Q: The target is the DUF4912 domain-containing protein from Dethiobacter alkaliphilus: MTACQHIRENAMHLMVQTPYTLFAYWDVTPEYLELAKSSLPGEHFGLQIRLVRETAEGAEIADTLSIPSQEIKGRTYFSRQNPYNAYYAELGLSYQGGFFTLLRSAPVITPPAGKATKHLMPKSTTESHRKDTSGSQLVPDSLPFAYSPAENKGSRGD

The starting minibinder is: MRERFEFEIEVEEISDSFQEQLPEGREVPAFRYSNEELGIRIELRLRRISENRLRLSMDVEASGNVEEALEFALEVLRNFMRFLRRRRRRRR

Predicted structure:
Amino acid sequence: MTACQHIRENAMHLMVQTPYTLFAYWDVTPEYLELAKSSLPGEHFGLQIRLVRETAEGAEIADTLSIPSQEIKGRTYFSRQNPYNAYYAELGLSYQGGFFTLLRSAPVITPPAGKATKHLMPKSTTESHRKDTSGSQLVPDSLPFAYSPAENKGSRGD
Amino acid sequence: MRERFEFEIEVEEISDSFQEQLPEGREVPAFRYSNEELGIRIELRLRRISENRLRLSMDVEASGNVEEALEFALEVLRNFMRFLRRRRRRRR
């Protein structure tokens, strides 16, 4: 039982707004971003969010969003996506045509087309009364350490 | 090509918040890099062995130039270790 009432700062969340639109929220600590930047040799990097679509043939990049390096916390929409598809989002650094992943959301599945109102916003991540919540396992209990190196700075040193 | 490298290092002290993210004995992922154009994939994992010792495990996959992939992966690892060894002073 991880009775963590505090939301960890290093987190990325993805939610379905409509069969064609997803909403993403991210919060990354400056320390983790600095760790990532320091690990990569060479030039400047772009902070990006990638929306990944999982298909039977594998994962593909459905969209990307470049964000200013100072925007370590934010939110965005991804429009014109496919109904009834599985997606997850990643925040990371683009580097020489590759991608250094810092955060990854839980996967979600867009509903079928033609259902106008699967819009779901509440989300209390507390439990829902139904065990069947799941087409879209919206809430993983924890993210791996690699995506949340935590608050090196909070420890008060001197 | 697919290789795994393991190293043990000593660090002077890991910050308290960082220690909370690394339970002793559990391996956790540290970062992941992929580049399909160059055919490189790197995954680094950490395990805390004791108060001052870490084991690092790095997986490198390369379908392109193996030597370039290894040189890149080792440079990333070196920089990562340098960051982990930065000292933080506590009060006295």
């Amino acid at each position: 039982m991880t009775a963590c009432q505090h939301i960890r700062e290093n987190a990325m969340h993805l939610m379905v707004q409509t069969p064609y639109t997803l909403f993403a929220y991210w919060d990354v600590t400056p320390e983790y971003l600095e760790l990532a930047k320091s690990s990569l040799p060479g030039e400047h990097f772009g902070l990006q969010i990638r929306l990944v679509r999982e298909t039977a043939e594998g994962a593909e990049i459905a969209d990307t969003l470049s964000i200013p390096s100072q925007e370590i916390k934010g939110r965005t929409y991804f429009s014109r996506q496919n109904p009834y598809n599985a997606y997850y989002a990643e925040l990371g650094l683009s580097y020489q045509g590759g991608f250094f992943t810092l955060l990854r959301s839980a996967p979600v599945i867009t509903p079928p087309a033609g259902k106008a109102t699967k819009h779901l916003m509440p989300k209390s991540t507390t439990e829902s009364h139904r065990k069947d919540t799941s087409g879209s396992q919206l809430v993983p209990d924890s993210l791996p350490f690699a995506y949340s190196p935590a608050e090196n700075k909070g420890s008060r040193g001197d | 090509m697919r290789e795994r490298f393991e190293f043990e290092i000593e660090v002077e002290e890991i910050s308290d918040s960082f220690q909370e993210q690394l339970p002793e004995g559990r391996e956790v992922p540290a970062f992941r890099y992929s580049n399909e154009e160059l055919g490189i994939r790197i995954e680094l994992r950490l395990r805390r062995i004791s108060e001052n010792r870490l084991r690092l495990s790095m997986d490198v996959e390369a379908s392109g130039n193996v030597e370039e992939a290894l040189e890149f992966a080792l440079e990333v690892l070196r920089n990562f270790m340098r960051f982990l060894r930065r000292r933080r002073r506590r009060r006295r």

A: Every structure and binding outcome here is a computed prediction, and none has been measured.

Q: What do N35Y and F80K do? Binder Asn35, on the second strand, hydrogen-bonds to target Gln96's backbone and touches Gly98. Binder Phe80, on the second helix, rests on target Leu35.

A: The pair is predicted to be strongly deleterious, and the model cannot place the mutant reliably. Tyrosine may crowd the target's loop, or lysine may bring charge to a hydrophobic contact.

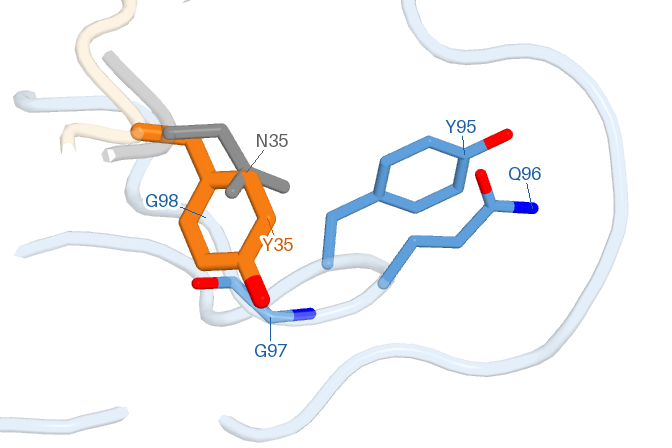
N35Y beside target Tyr95 to Gly98, with the old side chain gray, the new one orange and target residues blue. The close-ups each come from a single predicted structure, whose polar contacts are dashed; a bond that most other predictions lack is treated as absent in the text.

Q: And S15T with F72M? Binder Ser15 is a loop residue without steady target contact, while Phe72, on the second helix, lies against target Pro41 and Tyr95.

A: This mutant is far less likely to bind, by the model, with no dependable pose. Flexible methionine may fit that patch poorly, though the threonine could also be responsible.

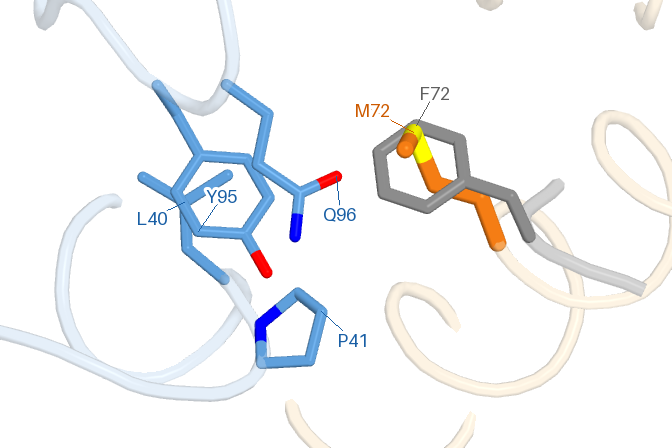
F72M near target Leu40, Pro41, Tyr95 and Gln96.

Q: What about E75N and R90V? The binder's helical Glu75 leans on target Pro41, and Arg90, in its tail, has no regular partner.

A: They are predicted to be harmful. The binder shifts, and Asn75 only grazes the proline, perhaps because its side chain is shorter. Val90 makes no steady contact.

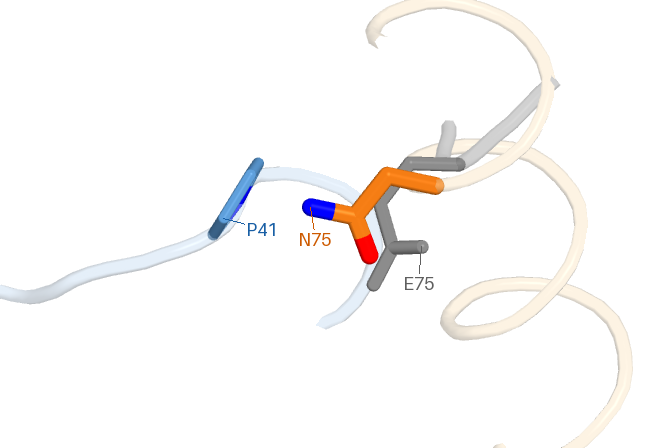
E75N with target Pro41.

Q: How do Y33S and N79W fare? Binder Tyr33, on the second strand, hydrogen-bonds to target Tyr95's backbone and packs against Tyr95, Gly98, Phe99 and Phe100. Binder Asn79, on the second helix, touches target Ser39 and bonds to its backbone.

A: Predicted binding suffers badly, and no convincing complex emerges. Serine cannot fill the tyrosine's space, and tryptophan may be too bulky beside target Ser39. Either could suffice.

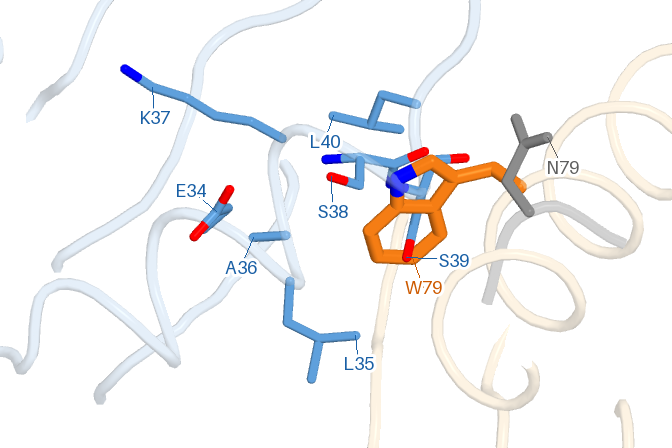
N79W alongside target Glu34 to Leu40.

Q: What happens with F7V and E20R? Neither binder Phe7, on the first strand, nor Glu20, on the first helix, consistently touches the target.

A: The model predicts a benefit, making this the running best. Neither new residue contacts the target, but the pose moves. Binder Phe80 gains target Ser39 and Leu84 gains target Leu35, while binder Phe18 and Val28 leave target Phe145 and Pro29 stops packing on target Ala146. Any effect seems indirect.

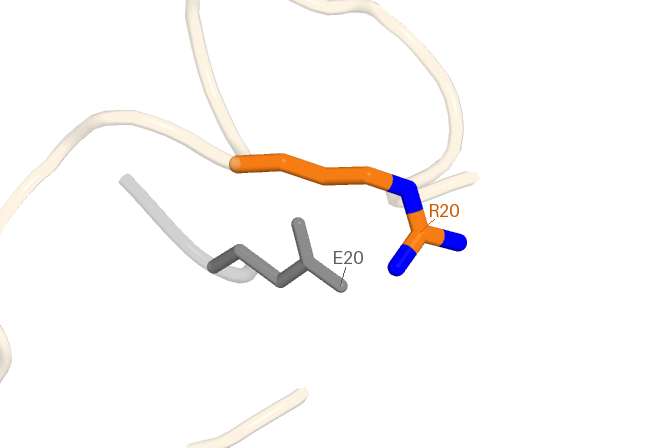
E20R, with no target residue close enough to draw.

Q: From there, what about F80W and R88M? Binder Phe80 now touches target Leu35 and Ser39, and Arg88 sits free in the tail.

A: These are predicted to be very harmful. Trp80 keeps target Leu35, reaches Phe145 and hydrogen-bonds to Ser39, while Met88 stays free. Binder Phe18 and Leu84 both lose target Leu35, so the larger ring may displace its neighbors.

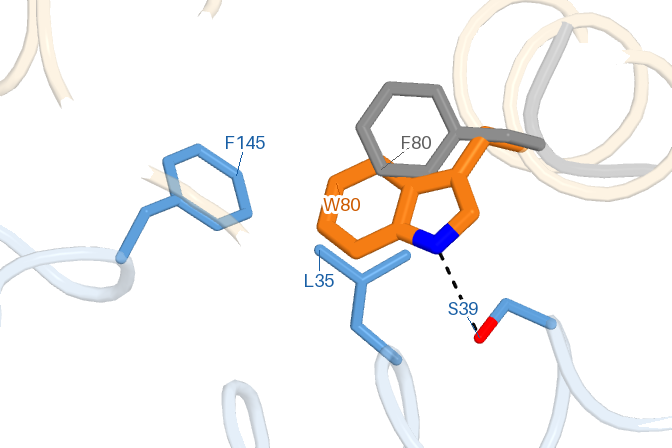
F80W among target Leu35, Ser39 and Phe145.

Q: And F31I with F83V? Binder Phe31, on the second strand, touches target Tyr32, Leu35, Ala36 and Phe100. Binder Phe83, on the second helix, covers target Glu34, Leu35 and Ser38.

A: Binding becomes less likely, by the model. Ile31 retains only target Phe100, Val83 loses target Glu34, and binder Leu84 slips off target Leu35. These smaller, beta-branched side chains probably cover the target's helix less well.

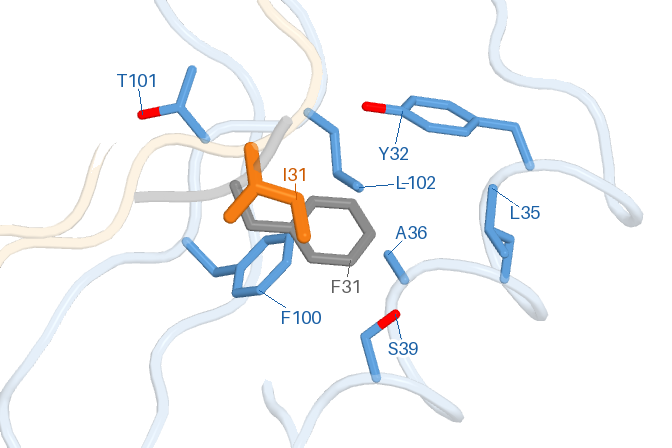
F31I near target Tyr32, Leu35, Ala36 and Phe100.

Q: What do Q21R and V76A do? Binder Gln21, on the first helix, brushes target Arg8, Glu9 and Asn10. Binder Val76, on the second, meets target Phe100.

A: The prediction is strongly deleterious, with the binder's placement uncertain. Alanine may leave a hydrophobic gap, or the new arginine may repel target Arg8.

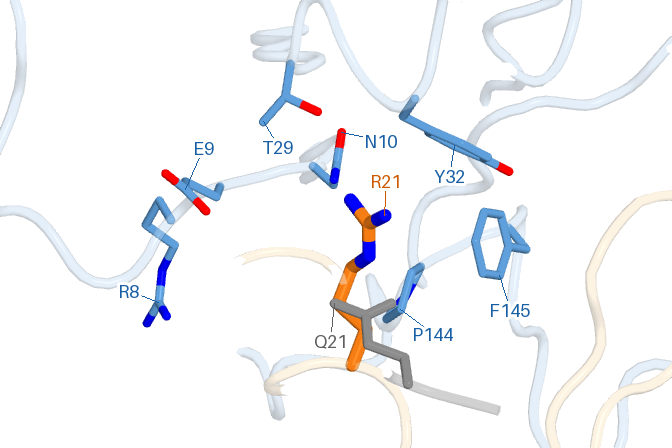
Q21R near target Arg8, Glu9 and Asn10.

Q: What if F80W comes with F83N? The binder's two phenylalanines share target Leu35, with Phe80 also on Ser39 and Phe83 on Glu34 and Ser38.

A: That combination is predicted to be harmful. Trp80 adds target Ala36 and a hydrogen bond to Ser39, while Asn83 bonds to target Ser38 but loses Glu34. Hydrogen bonds to these probably exposed serines may not repay the altered packing.

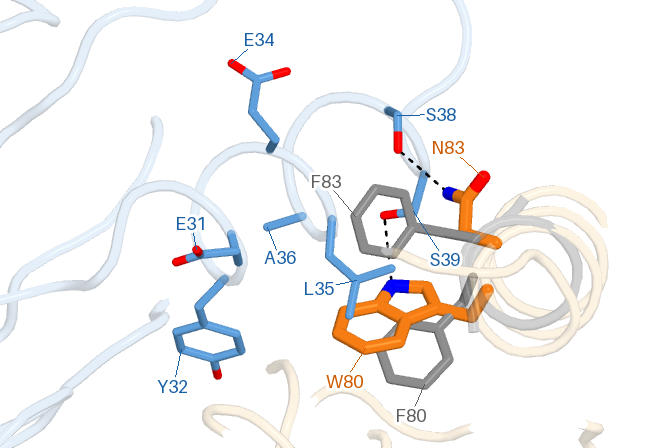
F83N and F80W against target Glu34, Leu35, Ala36, Ser38 and Ser39.

Q: How about F31L and R41V? Binder Phe31 sits among target Tyr32, Leu35, Ala36 and Phe100, while Arg41, on the third strand, has no steady target contact.

A: This mutant is more likely to bind, by the model, and becomes the running best. Leu31 trades target Leu35 for Leu102 and keeps the rest. Branching farther from the backbone than isoleucine may suit this pocket, although Val41 could contribute without touching the target.

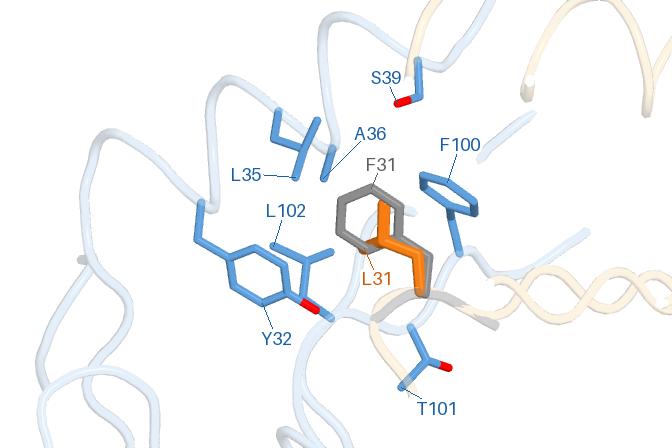
F31L among target Tyr32, Leu35, Ala36, Phe100 and Leu102.

Q: What follows from E24V and F83E? Binder Glu24 lies in a loop without a target partner, and Phe83 still covers target Glu34, Leu35 and Ser38.

A: The model rates them deleterious. Val24 stays free, and Glu83 loses target Glu34, possibly through charge repulsion. Binder Leu31 also loses target Tyr32 and Leu102, and binder Ser15 loses a hydrogen bond to target Glu31.

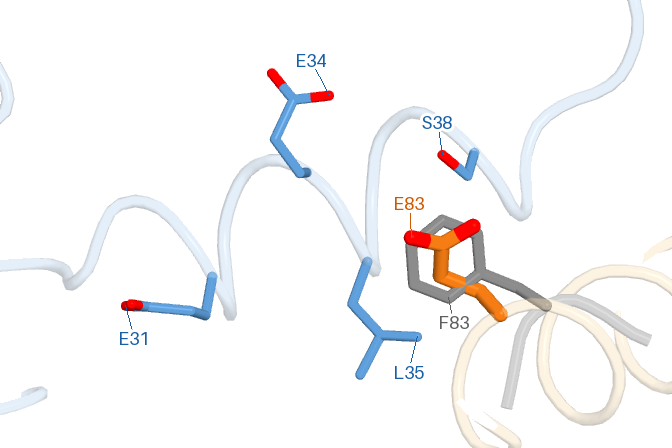
F83E near target Glu31, Glu34, Leu35 and Ser38.

Q: And E24D with F83M, replacing the same free glutamate and helix-covering ring on the binder?

A: These too are predicted to be harmful. Asp24 makes no steady contact, Met83 misses target Glu34, and binder Ser15's hydrogen bond goes again. Hydrophobicity alone may not replace a broad, flat ring.

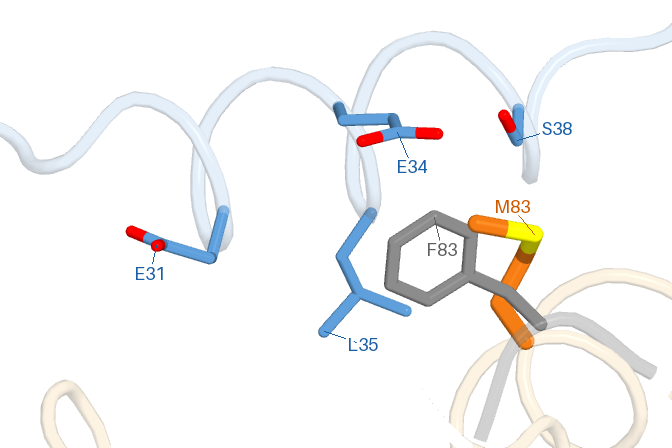
F83M beside target Glu31, Glu34, Leu35 and Ser38.

Q: What about L84I and R86F? Binder Leu84, late in the second helix, touches target Leu35, and Arg86, just beyond, skims target Ser38.

A: Binding is far less likely, by the model. Neither replacement holds a contact, binder Leu31 loses target Tyr32 and Leu102, and binder Ser15 loses target Glu31. Isoleucine's shape may unsettle the helix end, but its effect cannot be separated from the phenylalanine's.

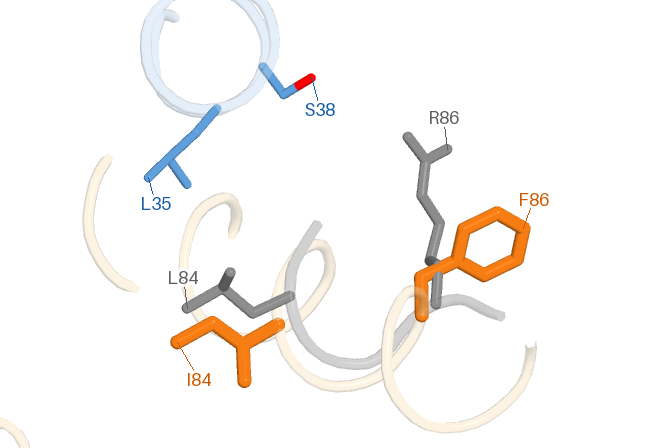
L84I and R86F with target Leu35 and Ser38.

Q: How do N79V and F80L fare? Binder Asn79 hydrogen-bonds to target Ser39's backbone, and Phe80 packs against target Leu35 and Ser39.

A: They are predicted to be severely deleterious, leaving no trustworthy pose. Valine's side chain cannot make that hydrogen bond, and leucine offers less surface, so either may loosen the helix's hold.

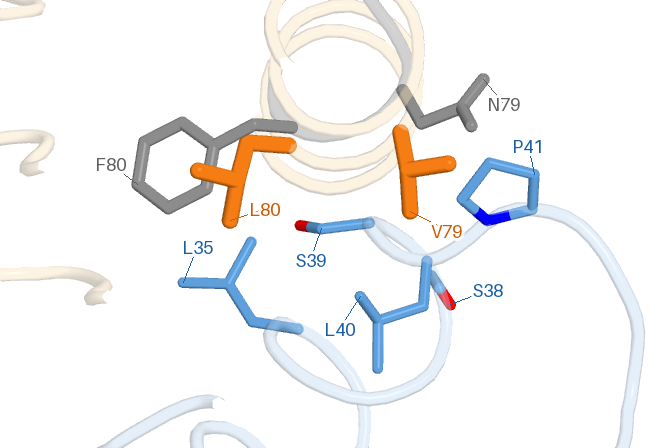
N79V and F80L near target Leu35, Ser38 and Ser39.

Q: What do V28L and A30P do? Both lie in the loop before the binder's second strand. Val28 has no steady contact, and Ala30's backbone hydrogen-bonds to target Tyr32.

A: The pair is predicted to be helpful and is carried into the running best. Leu28 packs on target Tyr32, which Pro30 only brushes. Binder Pro29 takes over the backbone hydrogen bond and touches target Asn10. Binder Phe18 gains target Glu31 as Ser15 loses it, and binder Arg32 moves away from the like-charged target Arg104. Leucine's reach and proline's stiffness may together settle the loop around the tyrosine.

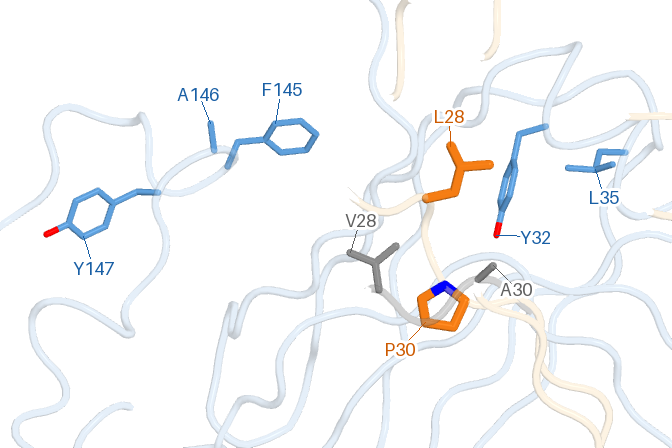
A30P and V28L near target Tyr32, Leu35 and Phe145 to Tyr147.

Q: And D16E with F72L? Binder Asp16, on the first helix, has no target partner, while Phe72 touches target Pro41 and Tyr95.

A: The predicted effect is neutral, so the running best stands. Glu16 stays free, and Leu72 keeps only the proline. Binder Val76 loses target Ser39, and binder Arg32 nears target Arg104 again. A ring seems dispensable at position 72.

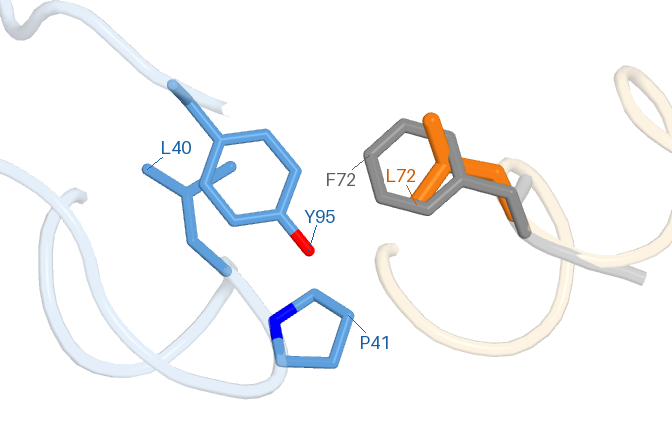
F72L beside target Leu40, Pro41 and Tyr95.

Q: What about N35Q and F72Y? Binder Asn35 bonds to target Gln96's backbone and touches Gly98, and binder Phe72 meets target Pro41 and Tyr95.

A: The model predicts serious harm. Both replacements keep those contacts, but binder Tyr33 loses its hydrogen bond to target Tyr95, and binder Arg32 approaches target Arg104. The added length or hydroxyl may disturb Tyr33, though the contacts hardly explain so large a drop.

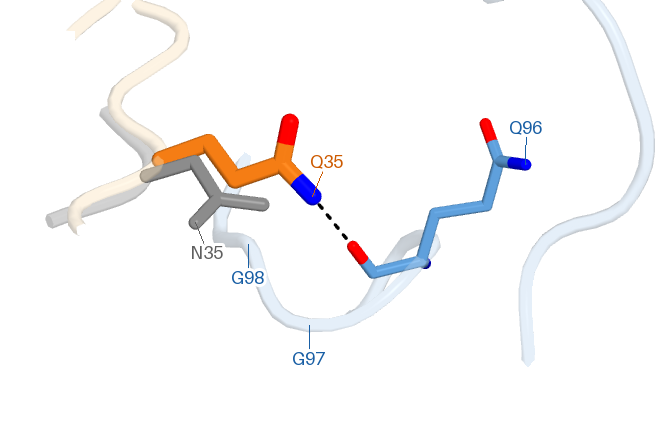
N35Q with target Gln96, Gly97 and Gly98.

Q: How do S34E and F83Y fare? Binder Ser34, on the second strand, pairs backbone to backbone with target Phe99, and binder Phe83 covers target Glu34, Leu35 and Ser38.

A: They are predicted to be harmless but no improvement, so neither is kept. All those contacts persist. Strand pairing probably depends little on this side chain, and tyrosine preserves the flat ring.

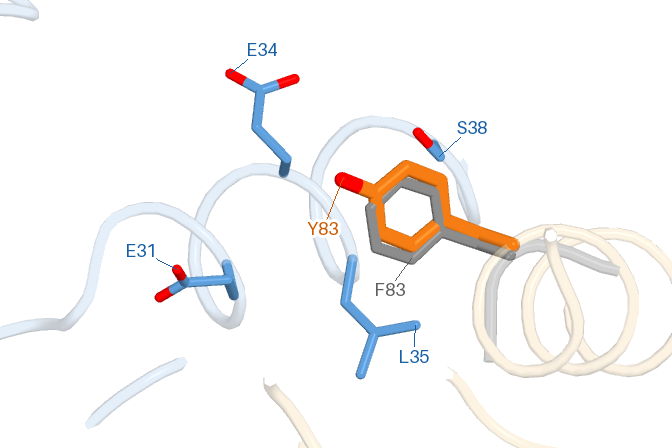
F83Y against target Glu31, Glu34, Leu35 and Ser38.

Q: Which design is best overall?

A: The one carrying F7V, E20R, V28L, A30P, F31L and R41V. It has a confidently modelled interface and is predicted to be far more likely to bind than the start: MRERFEVEIEVEEISDSFQRQLPEGRELPPLRYSNEELGIVIELRLRRISENRLRLSMDVEASGNVEEALEFALEVLRNFMRFLRRRRRRRR

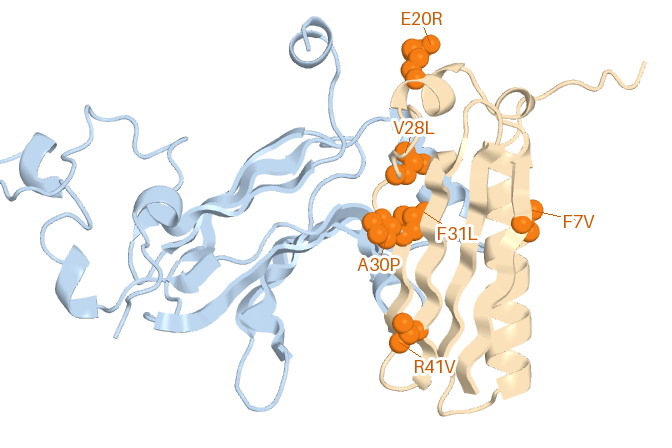
The final complex, with the target pale blue, the binder pale orange and mutated side chains as orange spheres.

Q: What does this target want from a binder?

A: The predictions favor a strand paired with target Phe99 and Thr101, beside a helix covering target Glu34 to Pro41. On the binder's strand, they favor leucine at 31 in the hydrophobic pocket, tyrosine at 33 and compact asparagine at 35 for hydrogen bonds to the target's backbone. Position 34 tolerates glutamate. In the preceding loop, Leu28 and Pro30 together appear to help it fit around target Tyr32.

On the binder's helix, the predictions favor phenylalanine or leucine at 72, Glu75 against target Pro41, Val76, and Asn79 for its hydrogen bond to target Ser39. Phenylalanine at 80, phenylalanine or tyrosine at 83, and leucine at 84 suit the area around target Leu35.

They disfavor tryptophan, lysine or leucine at 80, nonaromatic residues at 83, methionine or tyrosine at 72, and replacing the hydrogen-bonding side chains at 33, 35 and 79. Since every mutation came with a partner, each of these preferences remains an inference.